Fitting a minibinder to a surface of rings and charges

How can a small helical protein cover exposed aromatic rings while satisfying the charged groups around them? That is the problem at this site on a gamma-glutamylaminecyclotransferase-like protein from Rhipicephalinae, where phenylalanines and a histidine lie near acidic and basic side chains.

Target sequence: MRKCARRTSFDFAFVCQRRCLLVPAALAQDTHSVFVYGTLKIGESHHFFLEDPENGRATLLGNAETIDEWPLVVVPSSGIPYLIPAKGEGYRVMGEVYTVDDDMLAKLDEIESVPDRYYREELDVQLLDQPDDSEGPFKAWNYFATHYEEMLQLPYISNFTTN

Starting binder, 89 residues: DENEEKAKKYLEELLEMIKNGASEKDIEKVLKKLVDVVEKSEKYLLFVKKYLNGLDSSEDNKELQKIVYKFMYDYFKKNGKKELYDLLF

This is the structural model for those sequences.
């Protein structure tokens, strides 16, 4: 049995075709797409959680935008961004998509205090940095605010940044 | 506010320690002092967050953010400080 999962060198062909039905162990473990819109984005304060190998594995697919419109708000007192599950309100939200393994997905649920503060649900996204003939929309996990009624009065934004 | 001044001074000390390559052990001692301040009231955690989020994106400032947030997450999780934990994120 070859060491398929850890071949990051020039020789992907040795470990079998990457696109045959047999996914190398590293890609098989990275089976979840996650859309992040807040403090986990590159350049934001909590991005380091995605980079820490003790949490699991996360690989950036690229910049992305939601297909549907959602309210994205920032609570003024805490500075915490929340995506509100009120489809069709707000804007198409900008963010990033990562593929993650099971360990990282579990860590993200822990960080987001699922199910108390946030809950995880799929939404449709589109990568922004792809060629014109790139793949169409796909589903990615995302963290919606669990308790949001008093947040609906806050201004809606399309892109969270702290800079 | 005396506690805000303490928190600011610990954050400045941590930044100098990062720049000078201080040991993890010495950095941890100052992080514990910072957390002692933060635990007095949620407003001091929010002050620390505002301070860290207002820094430019230099490598040393990114390292400061990382070590402070990582330490506080681990500490509040270990010690059952749910309300403070929920304010970090």
């Amino acid at each position: 049995m070859r060491k398929c999962a850890r071949r990051t060198s020039f020789d992907f062909a040795f470990v079998c075709q990457r696109r045959c039905l047999l996914v190398p162990a590293a890609l098989a473990q990275d089976t979840h797409s996650v859309f992040v819109y807040g403090t986990l984005k590159i350049g934001e304060s909590h991005h380091f959680f995605l980079e820490d190998p003790e949490n699991g594995r996360a690989t950036l697919l690229g910049n992305a935008e939601t297909i549907d419109e959602w309210p994205l708000v920032v609570v003024p007192s805490s500075g915490i961004p929340y995506l509100i599950p009120a489809k069709g309100e707000g804007y198409r939200v900008m963010g990033e998509v990562y593929t993650v393994d099971d360990d990282m997905l579990a860590k993200l649920d822990e960080i987001e205090s699922v199910p108390d503060r946030y809950y995880r649900e799929e939404l449709d996204v589109q990568l922004l940095d792809q060629p014109d003939d790139s793949e169409g929309p796909f589903k990615a996990w995302n963290y919606f605010a669990t308790h949001y009624e008093e947040m609906l009065q806050l201004p809606y934004i399309s892109n969270f940044t702290t800079n | 506010d005396e506690n805000e001044e303490k928190a600011k001074k610990y954050l400045e000390e941590l930044l100098e320690m990062i720049k000078n390559g201080a040991s993890e052990k010495d950095i941890e001692k100052v992080l514990k002092k910072l957390v002692d301040v933060v635990e007095k009231s949620e407003k001091y955690l929010l002050f620390v967050k505002k301070y860290l989020n207002g820094l430019d994106s230099s490598e040393d400032n990114k390292e400061l953010q990382k070590i402070v947030y990582k330490f506080m997450y681990d500490y509040f999780k270990k010690n059952g400080k749910k309300e403070l934990y929920d304010l970090l994120f």

All structures and effects on binding here come from computation, and none has been measured. Each mutant changes the binder and is compared with the parent, the best design so far.

Problem: Binder Tyr73, in helix 4, rests against target His46 and Phe49, while terminal Phe89 touches target His46, Ile111 and Glu112. What do Tyr73Ile and Phe89Tyr do?

Solution: Computed binding goes down. Ile73 keeps both neighbors and Tyr89 hydrogen-bonds to target Thr39 and Glu112, but binder Tyr85 and Leu88 lose hydrogen bonds. The new tail contacts may not repay those losses.

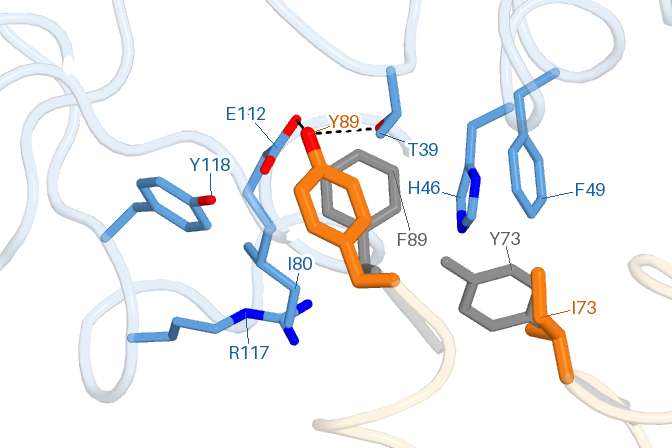
Phe89Tyr and Tyr73Ile near target Thr39, His46, Phe49 and Glu112, with old side chains gray, new ones orange and target residues blue. Here and below, any dashes link polar atoms that lie close in one sampled model; the discussion ignores those that don't recur across predictions.

Problem: What about Tyr73Phe alone, which removes only the hydroxyl from the ring beside target His46 and Phe49?

Solution: The calculation disfavors it. Phe73 trades target His46 for Ile111, and binder Leu46 leaves target Ser78. The hydroxyl may help position the ring.

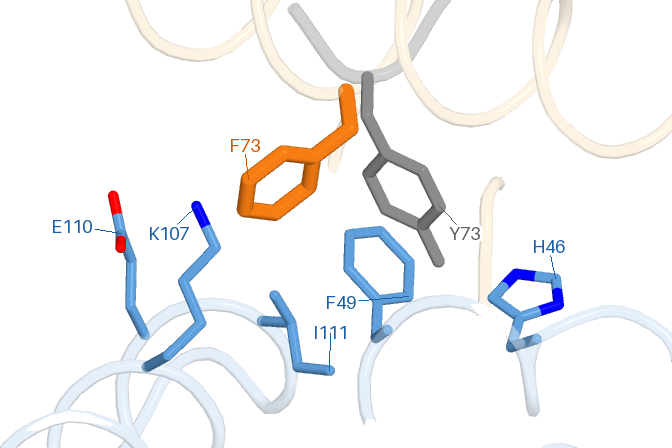
Tyr73Phe with target His46, Phe49 and Ile111.

Problem: What if Tyr73Phe comes with Phe89Met, replacing the ring that meets target His46, Ile111 and Glu112?

Solution: Computed binding is essentially unchanged. Phe73 now retains target His46 and Phe49, while Met89 touches only Ile111. Flexible methionine may offset the cost of Tyr73Phe, but the parent stays.

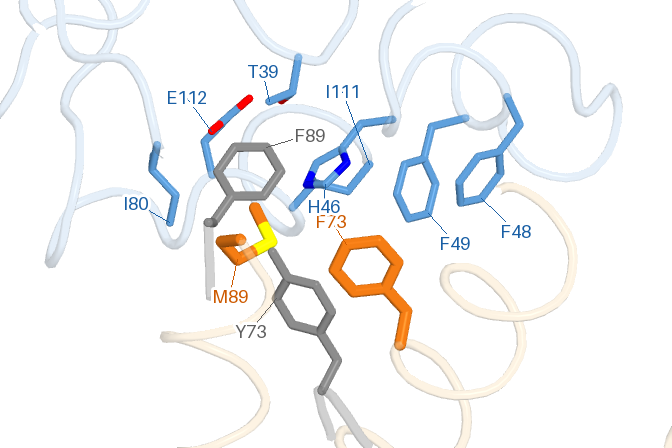
Phe89Met and Tyr73Phe with target His46, Phe49 and Ile111.

Problem: Binder Lys77, in helix 4, forms a salt bridge with target Glu110 but lies near target Lys107. How does Lys77Glu fare alongside Tyr73His?

Solution: The pair is predicted to weaken binding. His73 touches only target Phe49, and Glu77 faces target Glu110. Less ring contact and repulsion between the acids could both contribute.

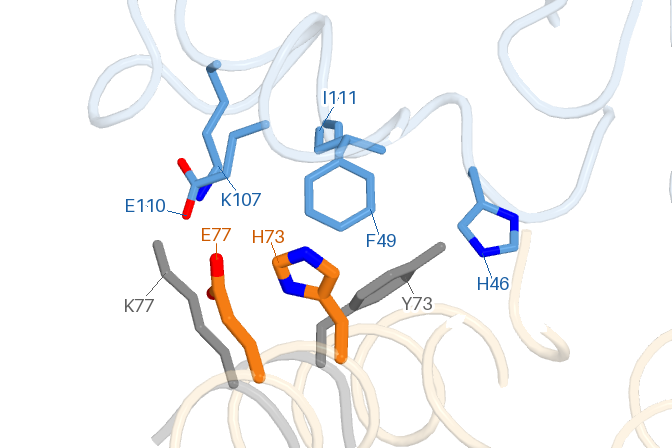
Tyr73His and Lys77Glu with target Phe49, Lys107 and Glu110.

Problem: Binder Leu55 sits in a loop without steady target contact. What happens when Leu55Ser joins Lys77Tyr, replacing the partner of target Glu110?

Solution: The mutant is disfavored by the calculation, and its placement is too uncertain to read contacts. Tyrosine cannot form a salt bridge, but either change could be responsible.

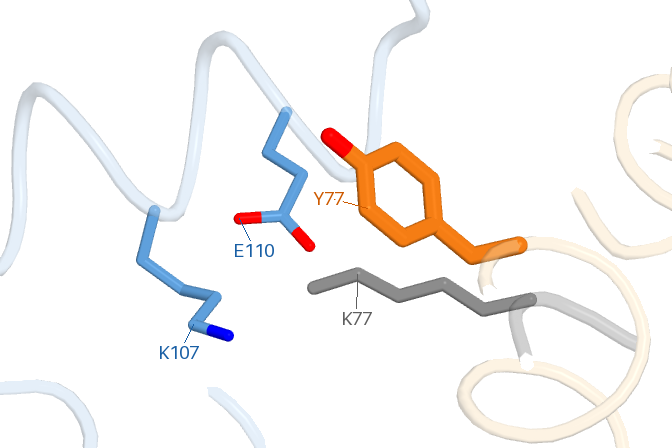
Lys77Tyr with target Lys107 and Glu110.

Problem: Binder Glu63, in helix 4, has no steady contact, and the backbone of Leu88, in helix 5, hydrogen-bonds to target His46. What follows from Glu63Lys and Leu88Phe?

Solution: Computed binding goes up, and this mutant becomes the parent. Lys63 has no steady partner, and Phe88 only grazes target His46 and Ile80. The His46 bond passes to binder Phe89, and binder Lys77 swaps its salt bridge for a bond to the target Glu110 backbone. These shifts do not clearly explain the gain.

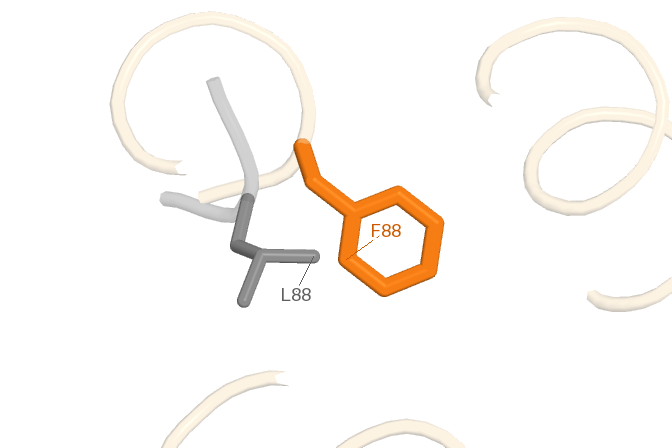
Leu88Phe, with no target residue close enough to draw.

Problem: Binder Tyr73 now touches target Phe49, Lys107 and Ile111 and hydrogen-bonds to Glu110. Binder Tyr85, in helix 5, bonds to the target Ile111 backbone. Can Tyr73Arg and Tyr85Trp serve?

Solution: They are predicted to destabilize the complex severely, and no reliable arrangement emerges. Charged arginine may suit the nonpolar patch poorly, or tryptophan may be too bulky.

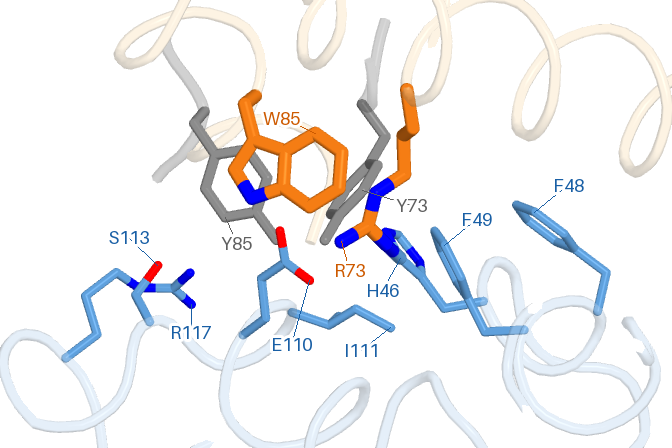
Tyr73Arg and Tyr85Trp with target Phe49, Glu110 and Ile111.

Problem: Binder Asn53, in helix 3, brushes target Ser45. What does Asn53His do with Tyr85Glu, at the residue bonded to the target Ile111 backbone?

Solution: Computed binding falls sharply, and the binder's position is uncertain. Exchanging a ring for an acid near target Glu110 is a plausible cause, though untested alone.

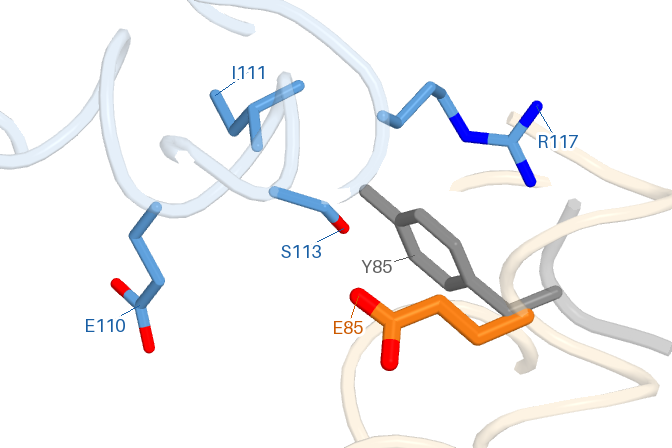
Tyr85Glu with target Glu110, Ile111, Ser113 and Arg117.

Problem: Binder Gln65, in helix 4, lies against target Ser45, and Phe88 grazes target His46 and Ile80. How do Gln65Met and Phe88Val compare?

Solution: They are predicted to strengthen binding, and both are carried forward. Met65 still covers target Ser45, Val88 takes back the backbone bond to target His46, and binder Tyr73 bonds to target Lys107. A less polar residue at 65 or a smaller one at 88 may fit better.

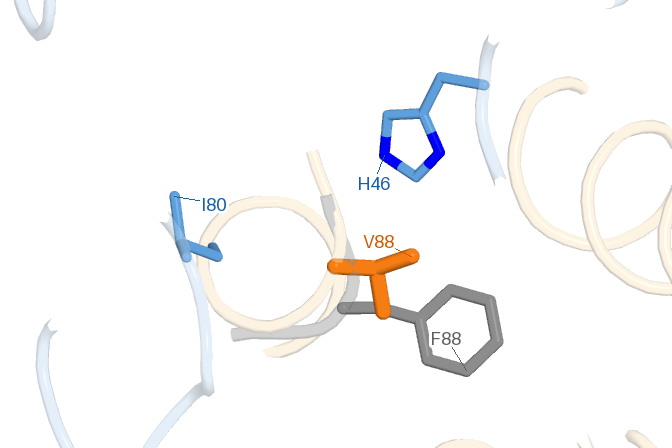
Phe88Val with target His46 and Ile80.

Problem: Binder Asp36, in helix 2, makes no steady target contact. Does Asp36Lys matter?

Solution: The calculation favors it, making this the parent. Lys36 has no steady partner either. Binder Lys82 gains hydrogen bonds to target Ser113 and the Ile111 backbone, while binder Tyr73, Tyr85 and Val88 lose bonds. The effect seems indirect, perhaps through overall charge.

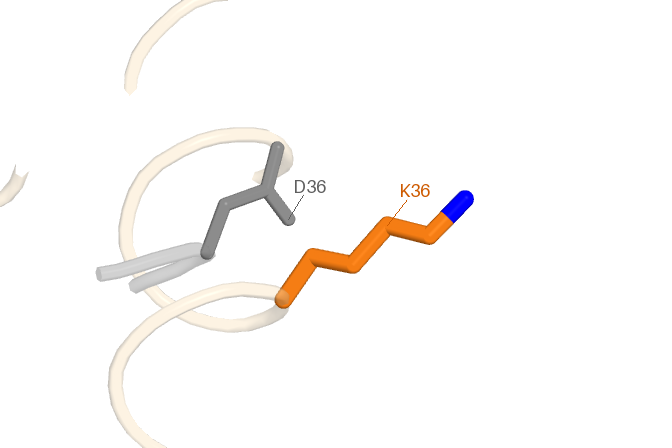
Asp36Lys, with no target residue within drawing range.

Problem: Binder Tyr69, in helix 4, spans target Ser45, His46 and Phe48, and Lys77 again pairs with target Glu110. What comes of Tyr69Gln and Lys77Tyr?

Solution: Computed binding drops steeply. Gln69 bonds to the target Ser45 backbone and keeps Phe48 but loses His46, while Tyr77 hydrogen-bonds to target Glu110. These bonds apparently cannot replace a broad ring and a charge pair.

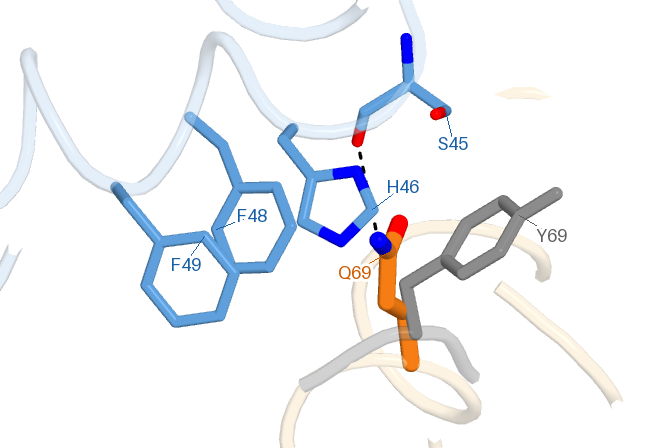
Tyr69Gln with target Ser45, His46 and Phe48.

Problem: Binder Lys70, in helix 4, lies along target Phe48 and pairs with Asp52. Binder Phe89 touches target His46, and its backbone bonds to Arg117. What about Lys70Ser and Phe89Val?

Solution: The calculation strongly disfavors them and gives no dependable binding geometry. Both shorter side chains probably cover less surface, and serine cannot supply the charge.

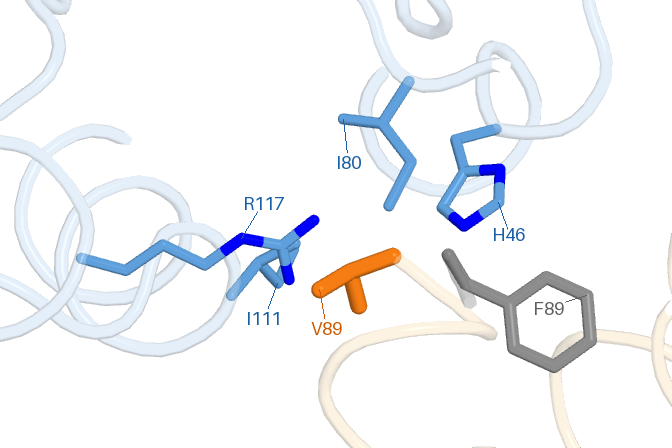
Phe89Val with target His46, Ile111 and Arg117.

Problem: Binder Tyr73 hydrogen-bonds to target Glu110, and Tyr85 now bonds to target His46. What happens with Tyr73Phe and Tyr85Phe?

Solution: The changes are predicted to destabilize the complex. Phe73 stays against target Phe49 and Ile111, but Phe85 only skims the target, and both hydrogen bonds vanish. The hydroxyls probably help anchor these rings.

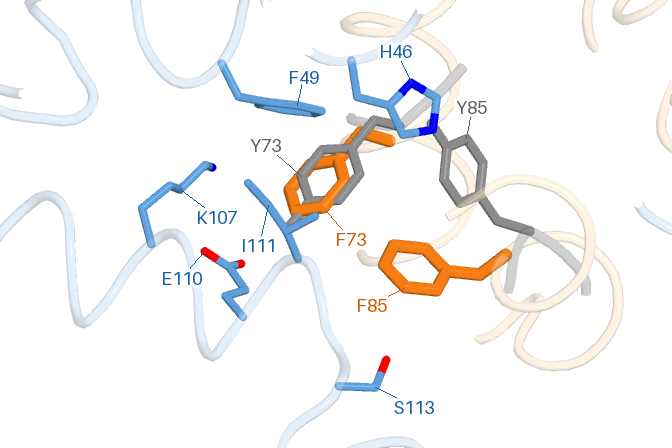
Tyr73Phe and Tyr85Phe with target His46, Phe49, Glu110 and Ile111.

Problem: Binder Lys49, in helix 3, bonds to the target Ser78 backbone. Binder Asp86, in helix 5, bonds to target Ser113 and pairs with Arg117. How do Lys49Thr and Asp86Asn fare?

Solution: Computed binding goes down. Thr49 loses steady contact, and Asn86 stays against target Arg117 without the salt bridge or the Ser113 bond. Lost reach and lost charge may each matter.

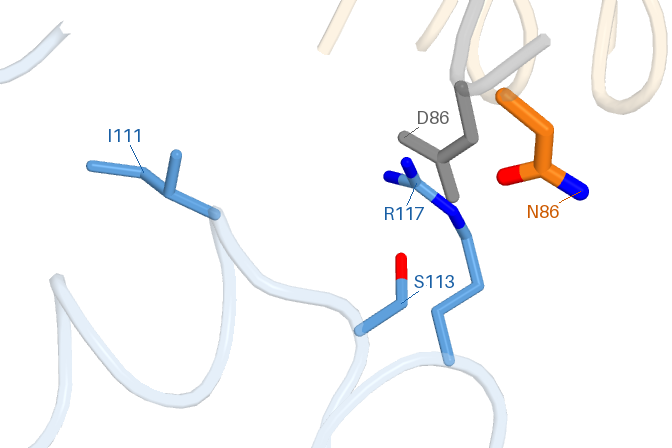
Asp86Asn with target Ile111, Ser113 and Arg117.

Problem: Binder Lys82, in helix 5, bonds to target Ser113 and the Ile111 backbone, close to positively charged Arg117. What does Lys82Glu do?

Solution: It is predicted to weaken binding. Glu82 finds no steady partner, and binder Asp86 loses target Ser113. Donating hydrogen bonds here seems to outweigh the repulsion.

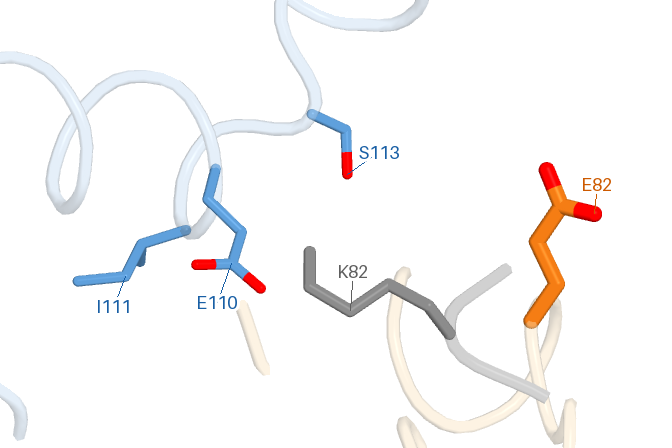
Lys82Glu with target Glu110, Ile111 and Ser113.

Problem: Binder Asp86 engages target Ser113 and Arg117, and Phe89 rests on target His46. What is the effect of Asp86Glu and Phe89Lys?

Solution: The calculation disfavors them heavily. Glu86 keeps the polar links but fits less closely against target Arg117, while Lys89 bonds to target His46, Glu110 and Ser113. Burying that charge may be costly, though the contacts hardly explain so large a drop.

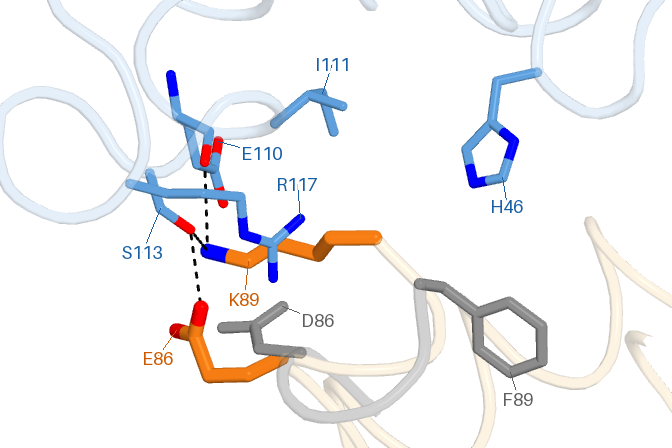
Phe89Lys and Asp86Glu with target His46, Glu110, Ser113 and Arg117, with the old binder laid onto the new pose.

Problem: Binder Lys82 and Asp86 both hydrogen-bond to target Ser113. Can the neutral amides of Lys82Gln and Asp86Gln stand in?

Solution: Computed binding plunges. Gln82 only brushes target Arg117, and Gln86 leans on it without a salt bridge. Neither bonds to target Ser113, so the loss of this polar network is the likely cause.

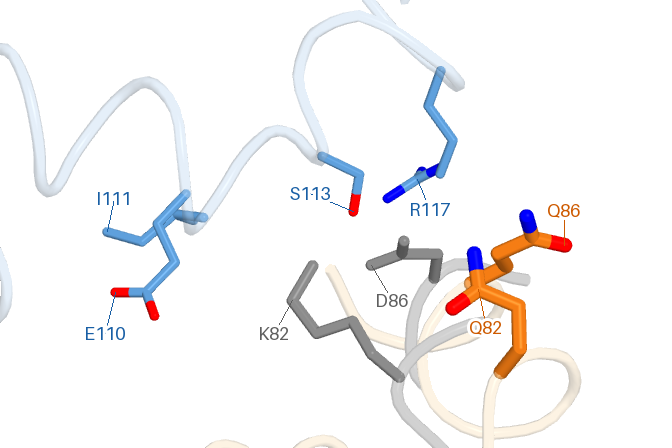
Asp86Gln and Lys82Gln with target Ile111, Ser113 and Arg117.

The best design carries Asp36Lys, Glu63Lys, Gln65Met and Leu88Val, the last by way of phenylalanine. Its modelled interface is confident, and it is predicted to bind far more strongly than the start.

Final binder: DENEEKAKKYLEELLEMIKNGASEKDIEKVLKKLVKVVEKSEKYLLFVKKYLNGLDSSEDNKKLMKIVYKFMYDYFKKNGKKELYDLVF

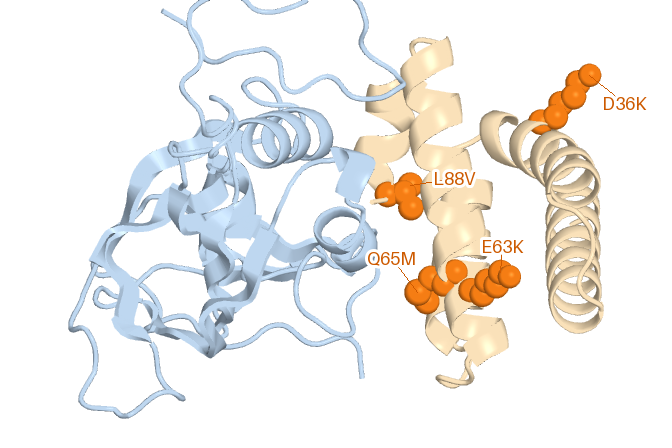
The final complex, with the target pale blue, the binder pale orange and side chains that differ from the start as orange spheres.

What does this target want? The predictions favor keeping the core of helices 4 and 5 and tuning its surroundings. That means tyrosine at binder position 69 over target Ser45, His46 and Phe48, at 73 between target Phe49, Ile111 and Glu110, and at 85 beside target His46. Position 89 appears to suit a sizeable nonpolar side chain.

Around these, the predictions favor binder lysines at 49 for the target Ser78 backbone, 70 for target Asp52, 77 for target Glu110 and 82 for target Ser113 and the Ile111 backbone, plus aspartate at 86 for target Arg117. They also favor lysine at 36 and, as paired changes, Lys63, Met65 and Val88.

They argue against acids at binder 77, 82 or 85, removing the tyrosine hydroxyls, and neutralizing Asp86. Most of these preferences rest on double mutants, so the case for any single residue remains an inference.